Interviewer: We start with a nanobody designed against a Fis family transcriptional regulator from Psychrosphaera.

The target is: MRKTDKKIDNQIRQILTELCEDYFESVSGFKWLTHLVDYSNFPSSLKVICIFEQQSDIDQFLSFPTTANINQIQLLSVLNKKLTDVAIKIKKLDKLMQFDNEMSCLTEHNGNWANRLKTSY

The starting binder is: QVQLQESGGGLVEAGGSLRLSCLGSGLDIELWNIGWFRQAPGKEREFVASIIVINSYTNYADSVKGRFTISRDNAKNTVYLQMSSLKPEDTAVYYCAGLSYLNTEVWGQGTQVTVSS

Predicted complex (target, then binder):
């Protein structure tokens, strides 16, 4: 990984840390998140993988938003703004975020996230 | 100006099919969460189906699962609700609603669906 790729990677890590602290702290069922990136195809390859406890937590989070429940809309807006502020411009916002869960990883990969992320993303 | 316009409503016999369309104007439908809602006289508006921006994830109300299918045609800037095996209980005004990832909300004016026994 080149020095410029490491600098960009550190910026993304800081953005995602802020996202966890400012946004996900109050999100039911959320556990952790990570990013995957191929720097030879940046920024198009950037994916943010959000991990919830179980699929039903994801289904609730991705339910149709109303004026009373706009969680995923706020998530995309906040993340896109933070990325844009450091000159990372995402063209396909619908593909930026991915969702997965601990129970599926346990059942399908014995809880091995390194293996699951490598084979599924 | 951002608008959603429903079409495809009408009178249909029980067991029949209809396809509702939600046409977007002044917006890129691919970047909008789109939901179908319905309201019968004297009842509260209820959720029917949705397709959201993130991964085109779809949701259905239990009362329509297996009978209704939501889909999106980005080239036509349109979301469809394919309704099959219609029942008199499906009689309602059907509304298309959109919410962008930038928190802009739009509702269509509704299209009447009437299912006769």
């Amino acid at each position: 990984m080149r020095k410029t790729d490491k600098k960009i990677d550190n910026q993304i890590r800081q953005i995602l840390t802020e996202l966890c602290e400012d946004y996900f702290e109050s999100v039911s069922g959320f556990k952790w998140l990570t990013h995957l990136v191929d720097y030879s195809n940046f920024p198009s390859s950037l994916k943010v993988i959000c991990i919830f406890e179980q699929q039903s937590d994801i289904d609730q989070f991705l339910s149709f938003p109303t004026t009373a429940n706009i969680n995923q809309i706020q998530l995309l807006s906040v993340l896109n703004k933070k990325l844009t502020d450091v000159a990372i411009k995402i063209k396909k916002l619908d593909k930026l975020m991915q969702f997965d869960n601990e129970m599926s990883c346990l059942t399908e990969h014995n809880g091995n996230w390194a293996n699951r992320l490598k084979t599924s993303y | 100006q951002v608008q959603l316009q429903e079409s495809g409503g009408g009178l249909v016999e029980a067991g029949g099919s209809l396809r509702l369309s939600c046409l977007g104007s002044g917006l890129d439908i691919e970047l909008w969460n789109i939901g179908w809602f319905r309201q019968a006289p004297g009842k509260e508006r209820e959720f029917v189906a949705s397709i959201i921006v993130i991964n085109s994830y779809t949701n259905y109300a239990d009362s329509v699962k297996g009978r209704f299918t939501i889909s999106r045609d980005n080239a036509k800037n349109t979301v469809y609700l394919q309704m099959s095996s219609l029942k008199p209980e499906d009689t309602a005004v059907y509304y298309c609603a959109g919410l962008s990832y930038l928190n802009t909300e739009v509702w269509g004016q509704g299209t009447q669906v009437t299912v006769s026994s």

How does it sit?

Designer: Every structure and outcome here is predicted; none comes from measurement. Numbering runs sequentially along each chain rather than following an antibody scheme.

In the binder's CDR2, Ile52, Ile54 and Tyr57 gather around target Leu62, while Asn55 makes a backbone-to-backbone hydrogen bond with target Asp94. Binder Asn33, Phe37 and Ser50 meet target Phe64. In CDR3, Leu99 rests on target Pro65 and Ile73, and Tyr101 on target Leu76 and Leu93.

Interviewer: True or false: the binder mutation Ser50Arg strengthens binding.

Designer: False; predicted binding gets weaker. This CDR2 serine lies against target Phe64, and with arginine no reliable pose emerges. The long, charged chain probably doesn't fit. The starting design remains the current lead.

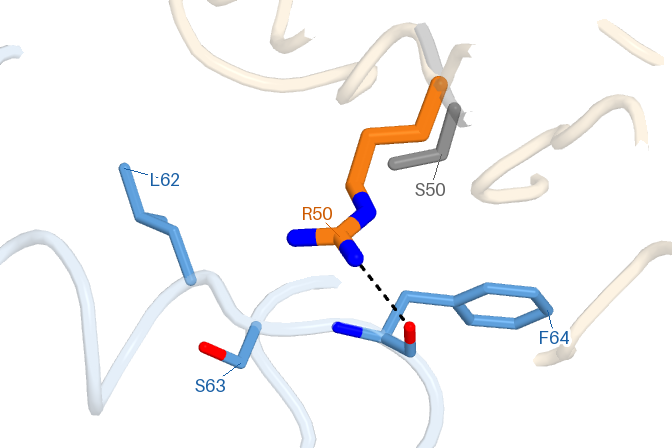
Ser50Arg beside target Leu62, Ser63 and Phe64, with the old side chain gray, the new one orange and target residues blue. In every panel, a dashed line is a polar contact in that particular model; some don't hold up in repeat predictions, and the text doesn't count them.

Interviewer: What's the verdict on Tyr57His with Tyr101Arg?

Designer: Favourable: predicted binding improves greatly, and this becomes the current lead. His57 keeps tyrosine's hydrogen bond to target Asp59 and its contact with Leu62, though it stops packing against Asp59. At position 101, arginine trades target Leu76 and Leu93 for Ile73 and Gln74, with a backbone hydrogen bond to the latter. Binder Asn59 also gains a hydrogen bond to target Asp59's backbone, and binder Ala97 reaches target Phe64. Arginine's flexible stem may suit that helix better than a ring, but neither mutation can be credited alone.

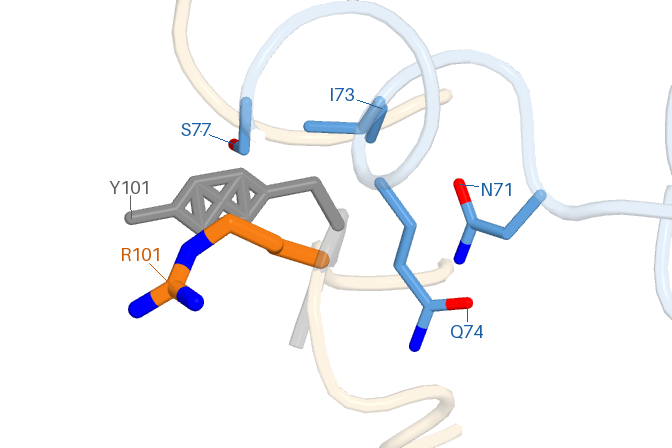
Tyr101Arg near target Ile73, Gln74 and Ser77, with the old binder laid onto the new pose.

Interviewer: Could you say whether the binder attaches better after Ile54Met and Ala97Gly?

Designer: No, it is expected to attach far less well. Ile54 in CDR2 nestles among target Leu62, Gln72, Met97 and Phe99, and Ala97 in CDR3 touches target Phe64. The variant can't be placed with confidence. Methionine may fit that largely hydrophobic patch poorly, or glycine may loosen CDR3.

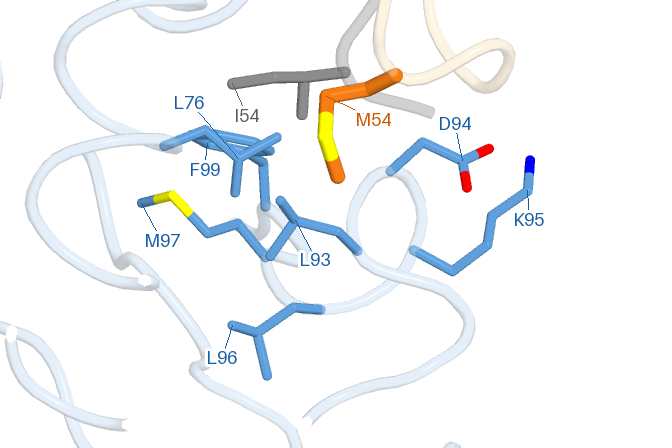
Ile54Met near target Leu76, Met97 and Phe99, with the variant laid onto the earlier pose.

Interviewer: True or false: Leu99Ile strengthens binding.

Designer: False; computed binding is essentially unchanged. This CDR3 position keeps target Phe64 and adds Pro65, which binder Asn33 also reaches. However, binder Ala97 leaves target Phe64, and Arg101 stops packing against target Gln74. Gains and losses seem to cancel, and the current lead keeps leucine.

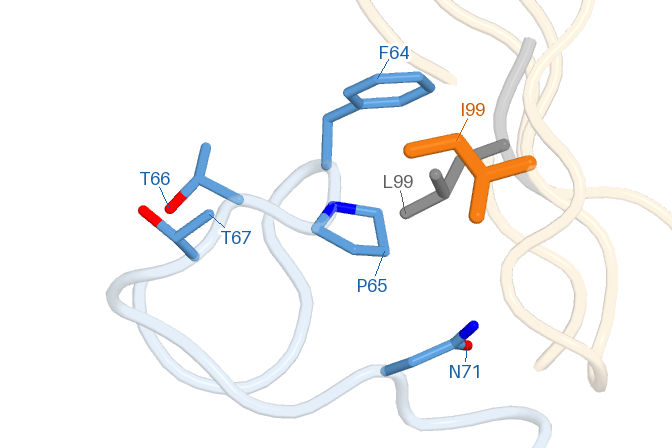
Leu99Ile beside target Phe64, Pro65 and Asn71.

Interviewer: What's the verdict on Ile34Ala?

Designer: Unfavourable, with much weaker predicted binding. Ile34 in CDR1 only grazes target Phe64, yet alanine leaves no dependable pose. That contact hardly explains it; isoleucine may instead support the nanobody's own fold.

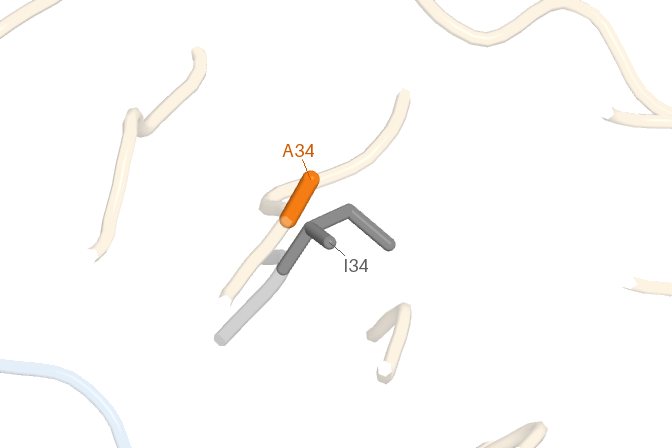
Ile34Ala, with no target residue close enough to draw.

Interviewer: Does the binder attach better after Asn55Gly?

Designer: No, modelled attachment is far weaker. In the current lead, this CDR2 asparagine hydrogen-bonds to target Gln98 and the backbones of Asp94 and Met97. Glycine retains only the backbone bond to Asp94, suggesting that the amide side chain helps anchor the loop to the target's strand.

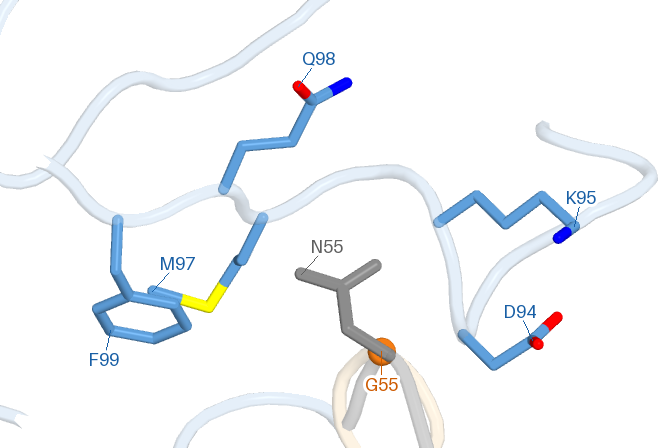
Asn55Gly beside target Asp94, Met97 and Gln98.

Interviewer: True or false: Asn55Arg strengthens binding.

Designer: False; predicted binding falls sharply, with no convincing pose. Arginine can donate hydrogen bonds, but is probably too long to reproduce asparagine's links to target Met97 and Gln98.

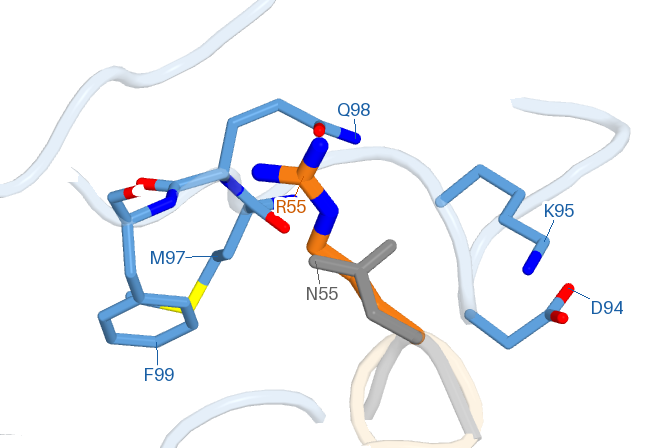
Asn55Arg near target Asp94, Met97 and Gln98, with the variant laid onto the earlier pose.

Interviewer: And the verdict on Ile54Thr?

Designer: Unfavourable: expected binding is much weaker, and the pose is uncertain. Threonine branches like isoleucine but is smaller and polar, probably a poor match for target Leu62, Met97 and Phe99.

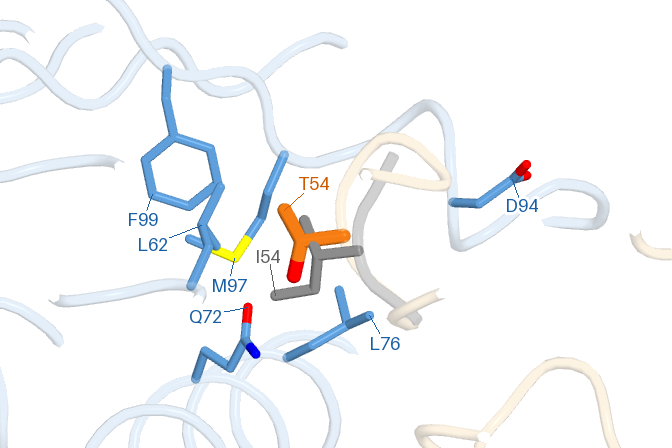
Ile54Thr among target Leu62, Gln72, Met97 and Phe99.

Interviewer: Could you say whether Ser100Phe with Arg101Lys makes it attach better?

Designer: No, it is predicted to attach far less well. In CDR3, Ser100 makes a backbone hydrogen bond to target Asn71, while Arg101 engages target Ile73 and Gln74. The variant finds no trustworthy placement. Phenylalanine might crowd the loop, or lysine might replace arginine poorly despite sharing its charge.

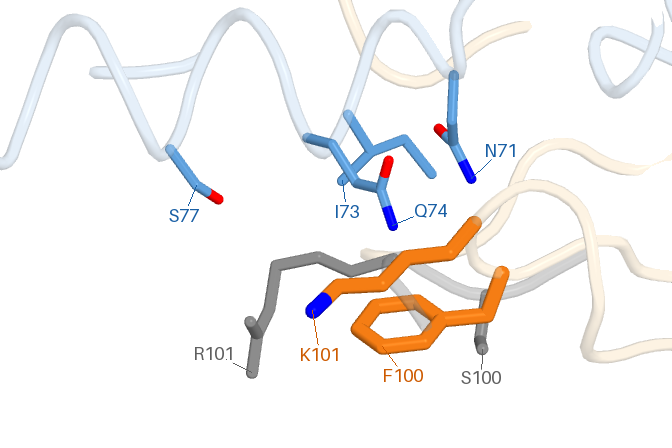
Ser100Phe and Arg101Lys near target Asn71, Ile73 and Gln74, with the variant laid onto the earlier pose.

Interviewer: True or false: Ile52Val strengthens binding.

Designer: True, predicted binding improves, and Val52 joins the current lead. Both side chains rest against target Leu62, so the contacts don't explain the gain. Having one carbon fewer may let CDR2 settle more comfortably.

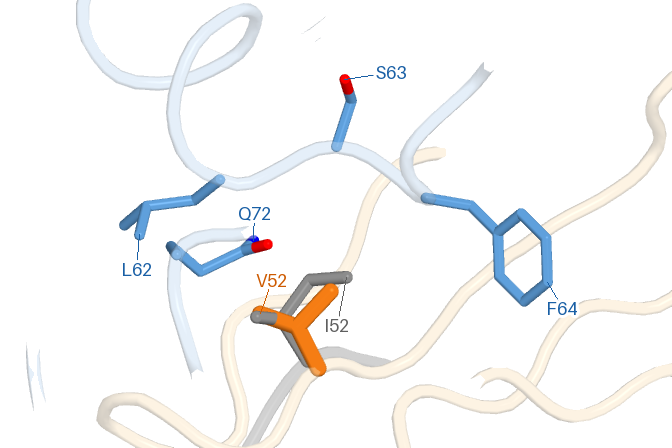
Ile52Val beside target Leu62, Phe64 and Gln72.

Interviewer: What's the verdict on Ser50Thr?

Designer: Unfavourable, with far weaker computed binding. Threonine still meets target Phe64, but binder Arg101 loses a contact that the current lead makes with target Ser77. Taken with Ser50Arg, this suggests little room here, even for an extra methyl group.

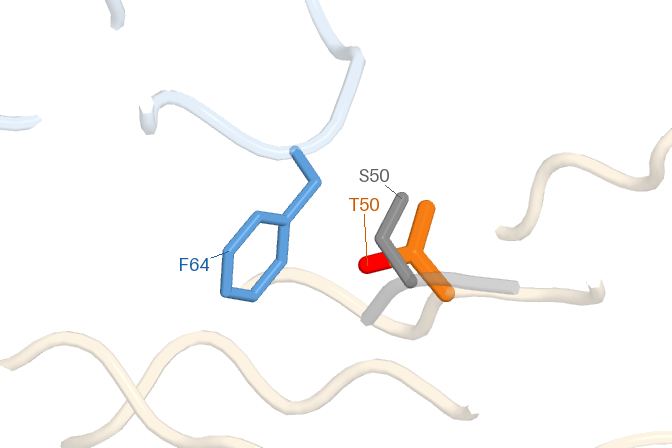
Ser50Thr beside target Phe64.

Interviewer: Does it attach better after Leu31Gly?

Designer: No, predicted attachment is much weaker. Leucine and glycine alike merely brush target Ile73, so the contacts offer no explanation. Glycine may make CDR1 too flexible.

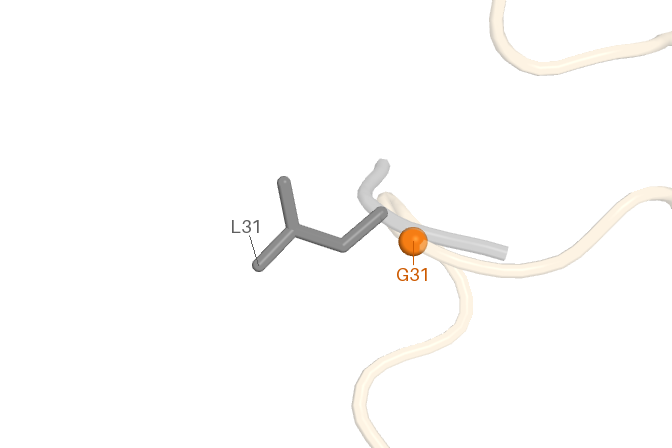
Leu31Gly, with no target residue near enough to show.

Interviewer: True or false: Ser50Asp with His57Ser strengthens binding.

Designer: False; modelled binding gets far weaker, without a credible pose. Aspartate would put a charge against target Phe64's nonpolar ring, while serine at 57 may be too short to reach histidine's partners, target Asp59 and Leu62. Either could be responsible.

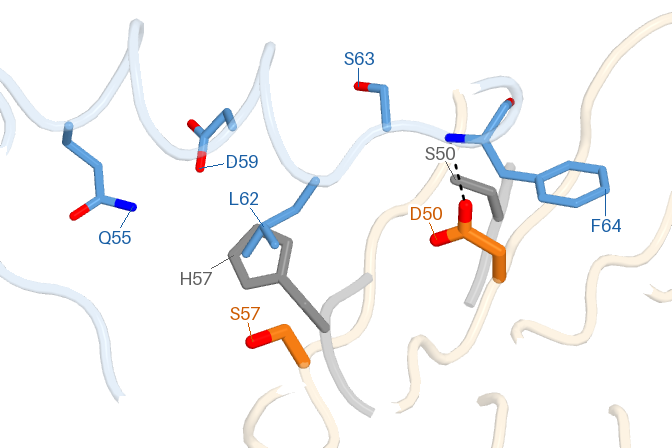
Ser50Asp and His57Ser near target Asp59, Leu62 and Phe64.

Interviewer: Your verdict on Ile34Pro?

Designer: Unfavourable: predicted binding drops steeply. The binder adopts a different pose, and position 34 goes from skimming target Phe64 to having no consistent contact. As with alanine, lost internal support is plausible.

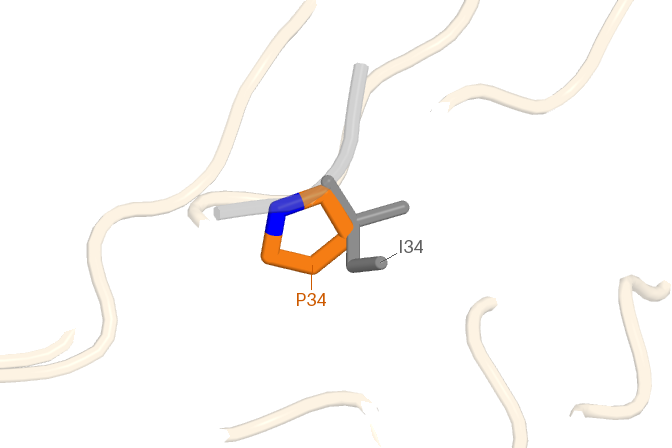
Ile34Pro, with the old binder laid onto the new pose and no target residue close enough to draw.

Interviewer: Could you say whether it attaches better after Asp28Thr and Leu99Ile?

Designer: Yes, it is predicted to attach better, and both enter the current lead. Position 28 in CDR1 has no lasting target contact either way, while position 99 touches target Phe64 and Pro65 before and after. Binder Asn33 loses its packing against target Phe64, as does Arg101 against target Gln74. None of this explains the gain. Leu99Ile alone is about neutral, which hints at a role for Asp28Thr, but that comparison lacks Val52, so the credit stays with the pair.

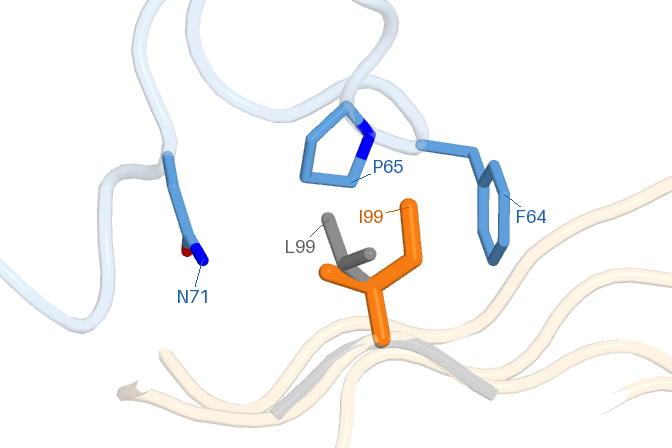
Leu99Ile beside target Phe64, Pro65 and Asn71.

Interviewer: True or false: Asn33Thr with Asn103Gly strengthens binding.

Designer: False; expected binding is far weaker, and the placement is doubtful. Asn33 in CDR1 touches target Pro65 and Ile73 and hydrogen-bonds to Gln72, while Asn103 in CDR3 hydrogen-bonds to target Asn71. Removing both amides probably costs polar anchoring, though their shares can't be separated.

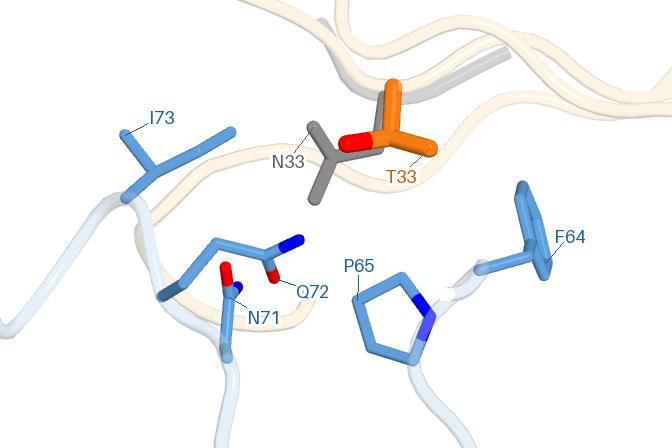
Asn33Thr near target Pro65, Gln72 and Ile73, with the variant laid onto the earlier pose.

Interviewer: What's the verdict on Gly35Asn with Val53Ile?

Designer: Unfavourable, with much weaker predicted binding and no reliable pose. Gly35 in CDR1 lightly touches target Phe64, and Val53 in CDR2 leans on target Ile73. Both mutations add bulk, so crowding at either site is plausible.

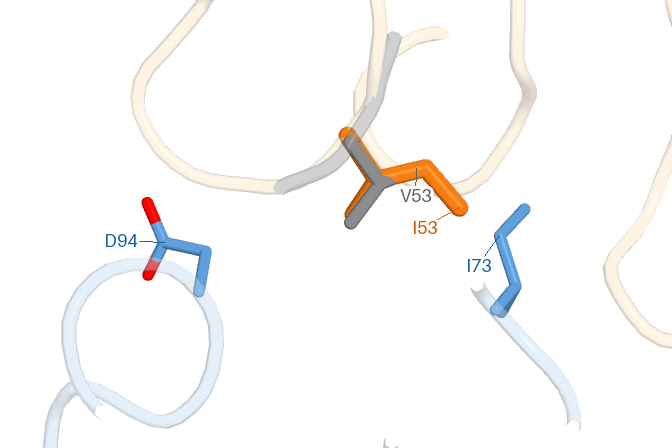
Val53Ile near target Ile73 and Asp94, with the variant laid onto the earlier pose.

Interviewer: Which design comes out best overall?

Designer: The one carrying Asp28Thr, Ile52Val, Tyr57His, Leu99Ile and Tyr101Arg. It is predicted to bind far better than the start, with a confidently modelled interface.

Its sequence is: QVQLQESGGGLVEAGGSLRLSCLGSGLTIELWNIGWFRQAPGKEREFVASIVVINSHTNYADSVKGRFTISRDNAKNTVYLQMSSLKPEDTAVYYCAGISRLNTEVWGQGTQVTVSS

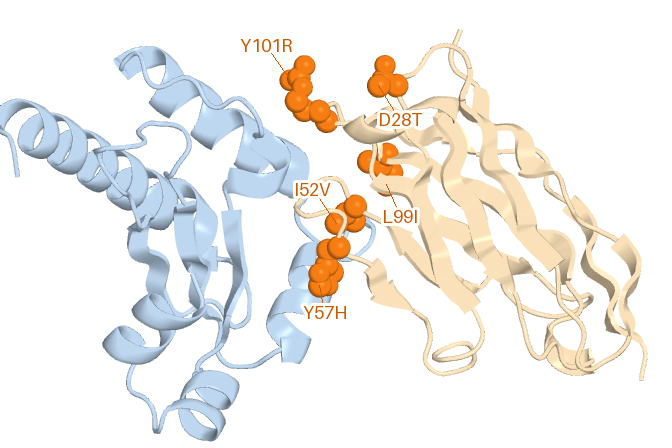
The whole final complex, target pale blue and binder pale orange, with side chains that differ from the start as orange spheres.

Interviewer: So what does this target want from a binder?

Designer: The predictions favour closely fitted cover for its hydrophobic residues. Target Leu62 takes compact Val52 and branched, nonpolar Ile54, which also reaches target Leu76 and Phe99. Target Phe64 takes binder Phe37, a small serine at 50 and an aliphatic residue at 99. Target Ile73 takes binder Val53 and the long Arg101.

They also favour hydrogen bonds around that packing: binder Asn55 to the backbones of target Asp94 and Met97, binder His57 and Asn59 to target Asp59, binder Asn33 to target Gln72, and binder Ser100 and Asn103 to target Asn71.

In the binder, they argue against enlarging Ser50, making position 54 smaller and polar, or swapping Asn55 for glycine or arginine. They also favour keeping the hydrophobic side chains of Leu31 and Ile34, even though these scarcely meet the target.